User: What chemical problem does this site on a bacterial DUF6883 domain-containing protein pose for a nanobody?

The target sequence is MKIPNANKAVIDSEKLHNYILSPVHPVGRFKAAFFKKLGYSTNNWKVLEQDLRNQILSQNVNEVKLTRYGRKFIIKGFLRGPPKKTVQIVTVWAIIKGENIPRFITAYPGE

The starting nanobody is DVQLVESGGGLVQPGGSLRLSCAASESISRLLMRAWYRQGPGEQRELVAVIAYSGWTNYADSVKGRFTISRDNAKNMVYLLMSNLRPEDTAVYYCNRENDEPWGQGTQVTVSS

Folding the sequences together gives this model.
């Protein structure tokens, strides 16, 4: 099963630039070094956005969890970064109750 | 609907060790990242350690080399082994799934001579 409305997914620029790729975000910085080894930084956050759209959202959902706010979708998939290095990552997406659009929440190493 | 319960805190002398435990009330996706946070008196809650399904870990610089996060996916348990404790490690410690759920009550760790 693939995530519903994958082609309409929202990947907030703040989630990429100011959180997951940020070396100074109090939580996101724990992951930023990992993504830097894949060739992603705050300087090219749009590349990560496109790679998530093109490579991760096309893969099968591993788990769907109901929450009080909607549905959480977990996709464990392969991501090939700019230096042609492929790794497995886990990404977390949410569809808020009453909506039908996936929103990017976070990502981290899958291997 | 998932309750996370921290335990294992206590009073310990500098240089001592403690192992914190995090129990979940029901099955949690093994693919979700698990984490320990702490909050000292008058401070903001800070992320201390994270562990991914794969066993990938990361730590705050202040605890690196002294703390070890681990997980037992079969038991839905996460642990934080704290060694060589210092007074600045005094805090309430919380486990969570990286900002996803309401916080539990936490477990108090006090490092005092």
């Amino acid at each position: 099963m693939k995530i519903p409305n994958a082609n309409k997914a929202v990947i907030d620029s703040e989630k990429l630039h100011n959180y997951i790729l940020s070396p100074v975000h109090p939580v996101g910085r724990f992951k930023a070094a990992f993504f830097k080894k894949l060739g992603y930084s705050t300087n090219n956050w749009k590349v990560l956005e496109q790679d998530l759209r093109n490579q991760i959202l096309s893969q099968n959902v591993n788990e769907v969890k109901l929450t009080r706010y909607g549905r959480k979708f977990i996709i464990k998939g392969f991501l090939r970064g700019p230096p042609k290095k492929t790794v497995q990552i886990v990404t977390v997406w949410a569809i808020i109750k009453g909506e039908n659009i996936p929103r990017f929440i976070t990502a981290y190493p899958g291997e | 609907d998932v309750q996370l319960v921290e335990s294992g805190g206590g009073l310990v002398q500098p240089g001592g060790s403690l192992r914190l435990s995090c129990a979940a009330s029901e099955s949690i996706s093994r693919l979700l990242m698990r984490a320990w946070y702490r909050q000292g008196p008058g401070e903001q809650r800070e992320l201390v350690a994270v562990i991914a399904y794969s066993g990938w870990t990361n730590y705050a610089d202040s605890v690196k080399g002294r703390f070890t996060i681990s997980r037992d996916n079969a038991k839905n348990m996460v642990y934080l082994l704290m060694s060589n404790l210092r007074p600045e490690d005094t805090a309430v410690y919380y486990c969570n799934r990286e900002n996803d759920e309401p916080w539990g009550q936490g477990t108090q760790v006090t490092v005092s001579s």

Advisor: The site spans helices, strands and loops, and mixes aromatic and aliphatic side chains with charged ones. A binder has to cover the greasy patches while leaving the charges either paired or in water. All structures and changes in binding here are computed, not measured. Numbering is sequential along each chain, with no antibody scheme.

User: The binder's Leu32, in CDR1, rests against the target's Ile74. Does L32G hurt predicted binding?

Advisor: Yes, severely, and the variant has no reliable pose. Glycine removes the side chain and loosens the backbone, so the loop probably loses both its support on Ile74 and some of its shape.

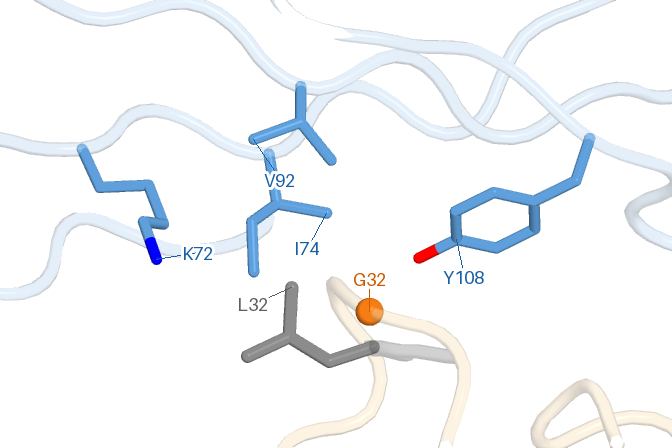
L32G is laid onto the earlier pose near the target's Ile74, Val92 and Tyr108, with the old side chain gray, the new residue orange and target residues blue. These views use one predicted model apiece and draw its polar contacts as dashes; the text counts only contacts that most of the models share.

User: In CDR2, the binder's Trp56 lies against the target's Pro109. Which is predicted to bind more tightly, W56V or the running best, still the starting design?

Advisor: The running best, by a wide margin. The variant cannot be placed with confidence. Proline rings stack well on aromatic faces, and valine probably cannot replace that broad surface.

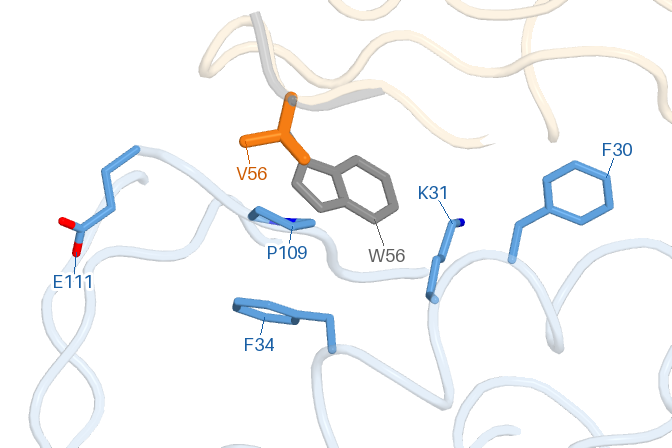
W56V is laid onto the earlier pose near the target's Phe30, Phe34 and Pro109.

User: The binder's Glu98, in CDR3, hydrogen-bonds to the target's Tyr19, touches Val27 and forms a salt bridge with Lys31. What happens with E98Y?

Advisor: Predicted binding gets much weaker, and no dependable pose emerges. A bulky, neutral ring likely suits this spot poorly, since the lysine and the tyrosine hydroxyl can both be served by one carboxylate.

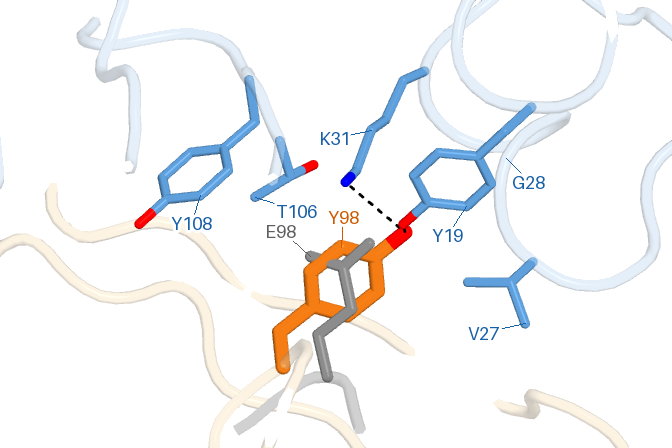
E98Y is shown with the target's Tyr19, Val27 and Lys31.

User: Nearby, the binder's Asp100 forms a salt bridge with the target's Lys72. Evaluate the effect of D100S on affinity.

Advisor: There is no discernible predicted effect, and the running best stays. Ser100 makes no lasting contact, while the binder's Ser27 gains a backbone hydrogen bond to the target's Lys65. That may compensate, or the salt bridge may be worth little, as is common for pairs exposed to water.

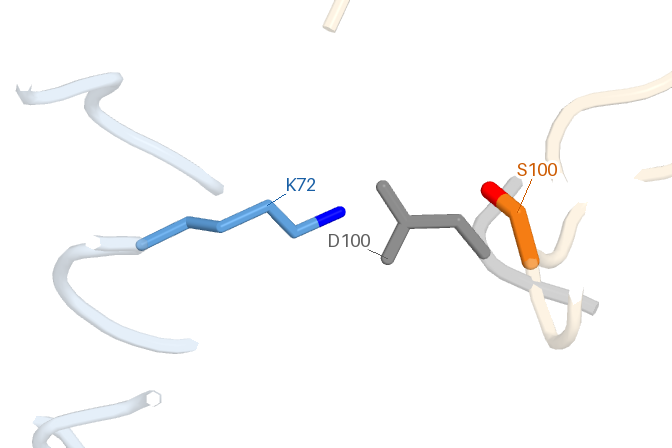
D100S is shown with the target's Lys72.

User: The binder's Asn58, in CDR2, touches the target's Phe30 and hydrogen-bonds to its backbone. Does N58L hurt?

Advisor: Yes, predicted binding is weaker. Leucine still touches Phe30 but cannot make the hydrogen bond, which is the likely cost. Elsewhere, the binder's Met33 shifts from the target's Lys31 to Phe30, and the binder's Asp1 gains contacts with the target's Thr67 and Arg68.

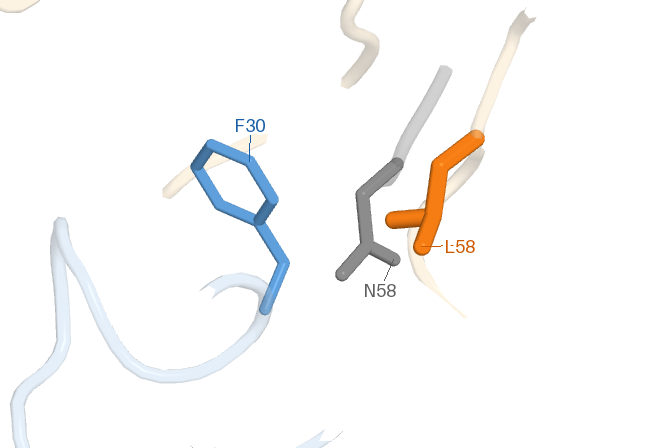
N58L is shown with the target's Phe30.

User: The binder's Leu31, in CDR1, sits among the target's Asn62, Glu63, Ile74 and Lys76, and its backbone hydrogen-bonds to Tyr108. How does L31A compare with the running best?

Advisor: The running best is predicted to bind far more tightly, and the variant has no trustworthy pose. A methyl group probably leaves too much of this hollow in the strands unfilled.

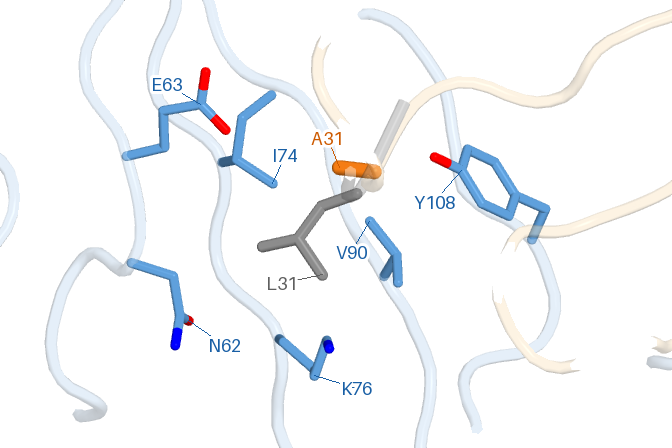
L31A is shown with the target's Asn62, Glu63, Ile74 and Lys76.

User: Several of those neighbours of Leu31 are polar. What happens if we go with L31S?

Advisor: Binding is expected to weaken sharply, again without a settled pose. Even polar neighbours have carbon stems to pack against, and serine is probably too short and too hydrophilic to use them.

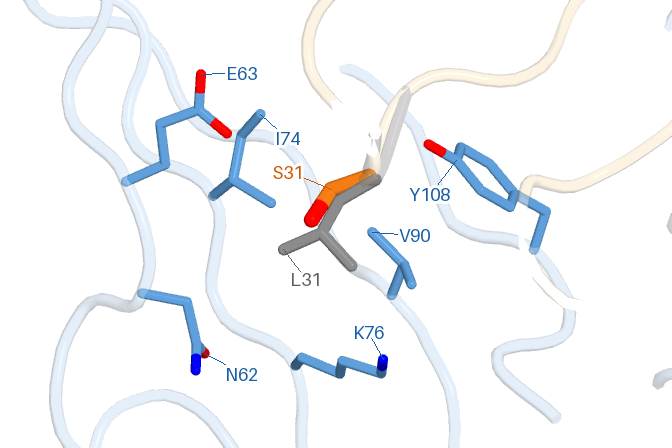
L31S is shown with the target's Asn62, Glu63, Ile74 and Lys76.

User: Evaluate L31N, which puts an amide of roughly leucine's shape into the same hollow.

Advisor: Predicted affinity drops steeply, and the pose is uncertain. This suggests that shape alone is insufficient. Burying an amide beside the target's Ile74 would cost it its hydrogen bonds to water.

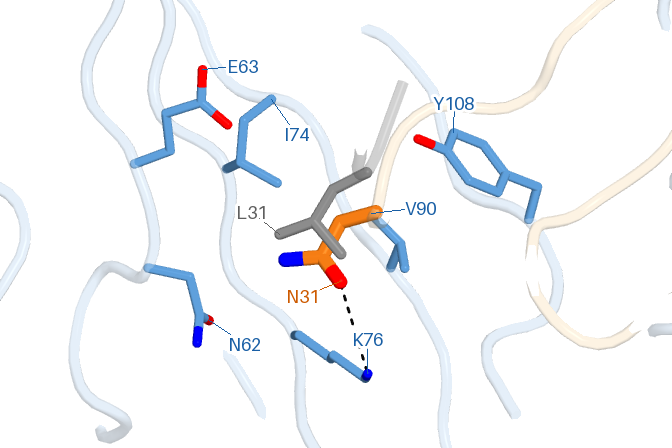
L31N is shown with the target's Asn62, Glu63, Ile74 and Lys76.

User: Does L31Q, with one more carbon to reach among those residues, hurt binding?

Advisor: Yes, predicted binding suffers greatly, and no convincing placement results. Extra reach apparently does not make up for losing leucine's branched, nonpolar tip. The starting design remains the running best.

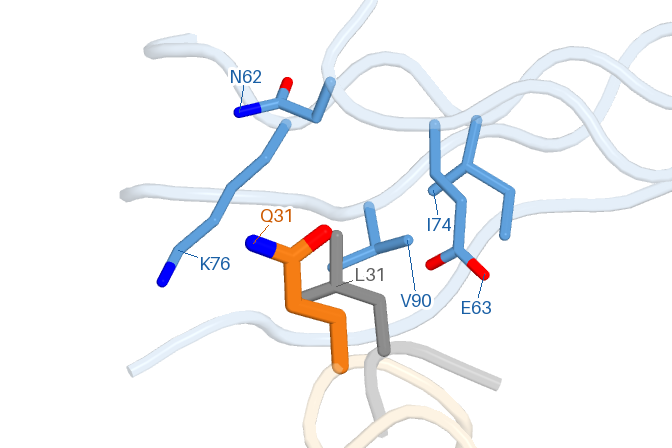
L31Q is shown with the target's Asn62, Glu63, Ile74 and Lys76.

User: The binder's Tyr53, in CDR2, only grazes the target's Lys76. Which binds more tightly, Y53G or the running best?

Advisor: The Y53G variant is predicted to, and it becomes the running best. Gly53 has no persistent target contact, so contacts do not explain the gain. Perhaps the loop settles more easily with a flexible residue in place of a large, little-used ring.

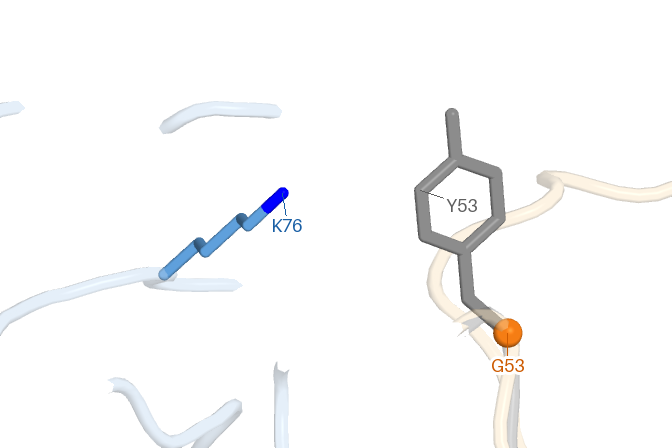
Y53G is shown with the target's Lys76.

User: With Y53G carried forward, what happens if W56Y changes the ring lying on the target's Pro109?

Advisor: Predicted binding gets much weaker. Tyr56 still lies on Pro109 and hydrogen-bonds to the backbone of the target's Phe30. The binder's Ser54 also bonds to the backbone of the target's Gly110, while the binder's Met33 loses the target's Lys31. These contacts hardly explain so large a drop, but together with valine the result suggests a need for tryptophan's larger ring system.

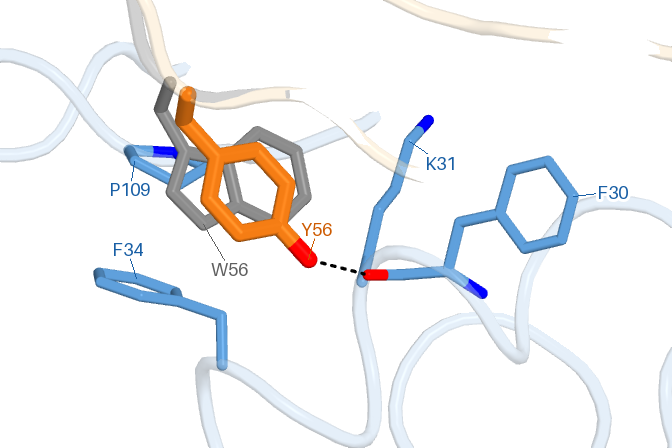
W56Y is shown with the target's Phe30, Lys31, Phe34 and Pro109.

User: Evaluate L32Y, at the binder leucine that rests on the target's Ile74.

Advisor: Predicted affinity is about the same, so leucine stays. Tyr32 packs against the target's Glu63 and hydrogen-bonds to it. The binder's Ser29 and Leu31 lose Glu63, and Leu31 also loses Asn62, while CDR2 gains contacts with the target's Phe34, Pro109 and Gly110. Gains and losses plausibly cancel. Given the glycine result, this position seems to need bulk, with some freedom in its form.

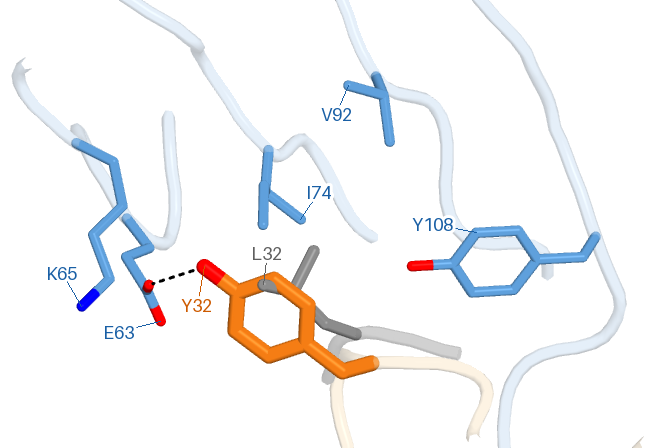
L32Y is shown with the target's Glu63, Ile74 and Tyr108.

User: The binder's Ser54, in CDR2, touches the target's Glu111. Does S54T hurt?

Advisor: Yes, it weakens predicted binding, although Thr54 touches both Gly110 and Glu111 on the target. Threonine branches close to the backbone, which may crowd this spot or restrict the loop's turn.

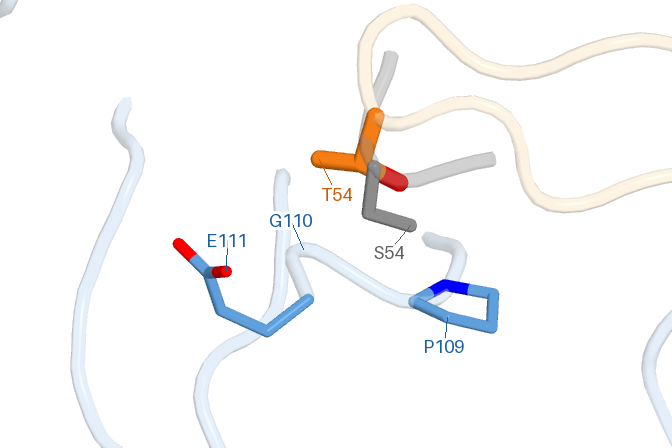
S54T is shown with the target's Pro109, Gly110 and Glu111.

User: L31R puts a positive charge where the binder's Leu31 sits by the target's Glu63 and Ile74. Which binds more tightly, this variant or the running best?

Advisor: The running best is predicted to, by far. Arg31 forms a salt bridge with Glu63 and keeps the contacts with Asn62 and Ile74 and the backbone bond to Tyr108, but no longer packs against the target's Lys76. The salt bridge probably cannot repay the cost of partly burying a charge near that lysine. Like the other substitutions here, it points to a hydrophobic seat that fits leucine.

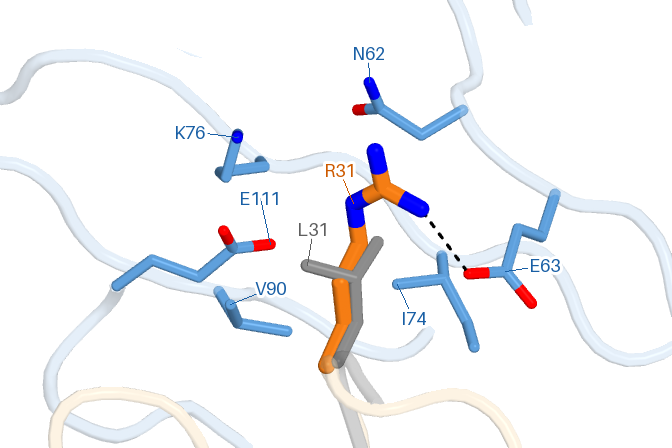
L31R is shown with the target's Asn62, Glu63, Ile74 and Lys76.

User: What happens with S54G, at the binder serine touching the target's Glu111?

Advisor: Predicted binding improves, and S54G joins Y53G in the running best. Gly54 just brushes the target's Gly110 and Glu111. The order of glycine, then serine, then threonine suggests that this turn benefits from less bulk or more backbone freedom.

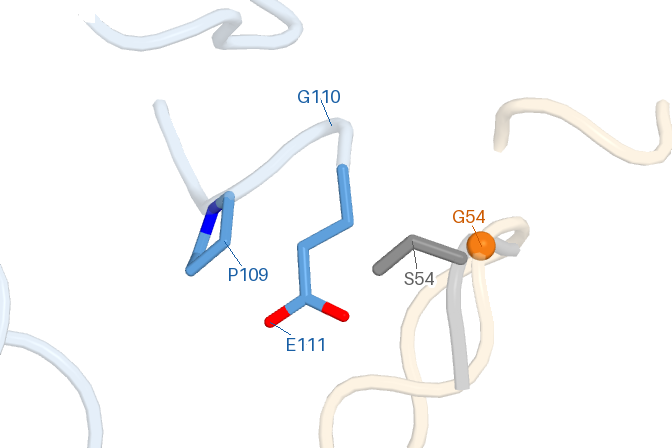
S54G is shown with the target's Pro109, Gly110 and Glu111.

User: Evaluate N58K, where the binder's Asn58 touches the target's Phe30 and bonds to its backbone.

Advisor: Predicted affinity decreases, so asparagine stays. Lys58 touches Phe30 without the hydrogen bond, and the binder's Val50 loses its Phe30 contact. The binder's Leu31 trades the target's Glu63 for Val90, and CDR2 gains contacts with the target's Tyr108 and Gly110. Leucine and lysine both lose the bond to Phe30, which makes that loss the likely cause.

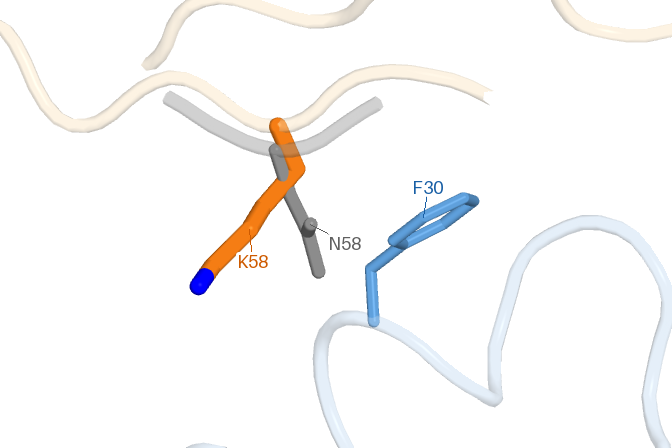
N58K is shown with the target's Phe30.

User: Which design is best overall, and what does this target want from a binder?

Advisor: The best carries Y53G and S54G. It is predicted to bind far better than the start, with moderate confidence in its modelled interface.

Its sequence is DVQLVESGGGLVQPGGSLRLSCAASESISRLLMRAWYRQGPGEQRELVAVIAGGGWTNYADSVKGRFTISRDNAKNMVYLLMSNLRPEDTAVYYCNRENDEPWGQGTQVTVSS

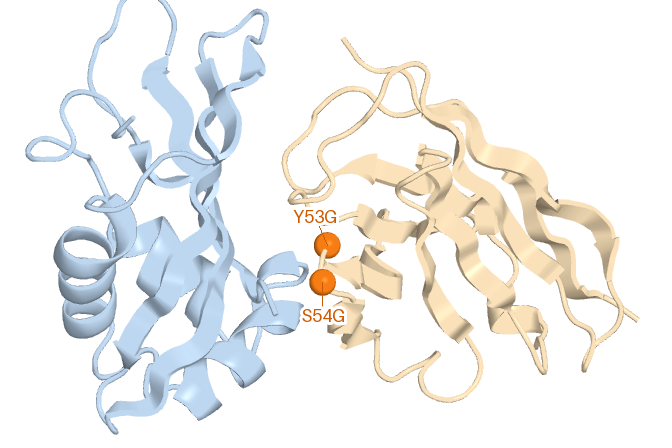
The final complex has the target in pale blue and the binder in pale orange, with the changed positions as orange spheres.

The predictions favor keeping three binder anchors: Leu31 against the target's Asn62, Glu63 and Ile74, Trp56 on its Pro109, and Glu98 paired with its Tyr19 and Lys31. They also favor a substantial side chain at binder position 32, either leucine or tyrosine, and Asn58 for its bond to the backbone of the target's Phe30. Glycine is preferred at binder positions 53 and 54, while the charge of Asp100 appears dispensable.

Other modelled contacts are untested. The binder's Met33 lies against the target's Lys31 and Tyr108, framework Leu47 and CDR2 Val50 cover the target's Phe30, and the binder's Ser29 and Glu101 hydrogen-bond to the target's Glu63 and Tyr69, respectively.

On the binder, the predictions argue against small, polar or charged residues at 31, glycine at 32, branching at 54, smaller side chains at 56, losing the hydrogen bond at 58, and tyrosine at 98. They favor well-fitted anchors and an uncrowded CDR2 turn over simply adding contacts.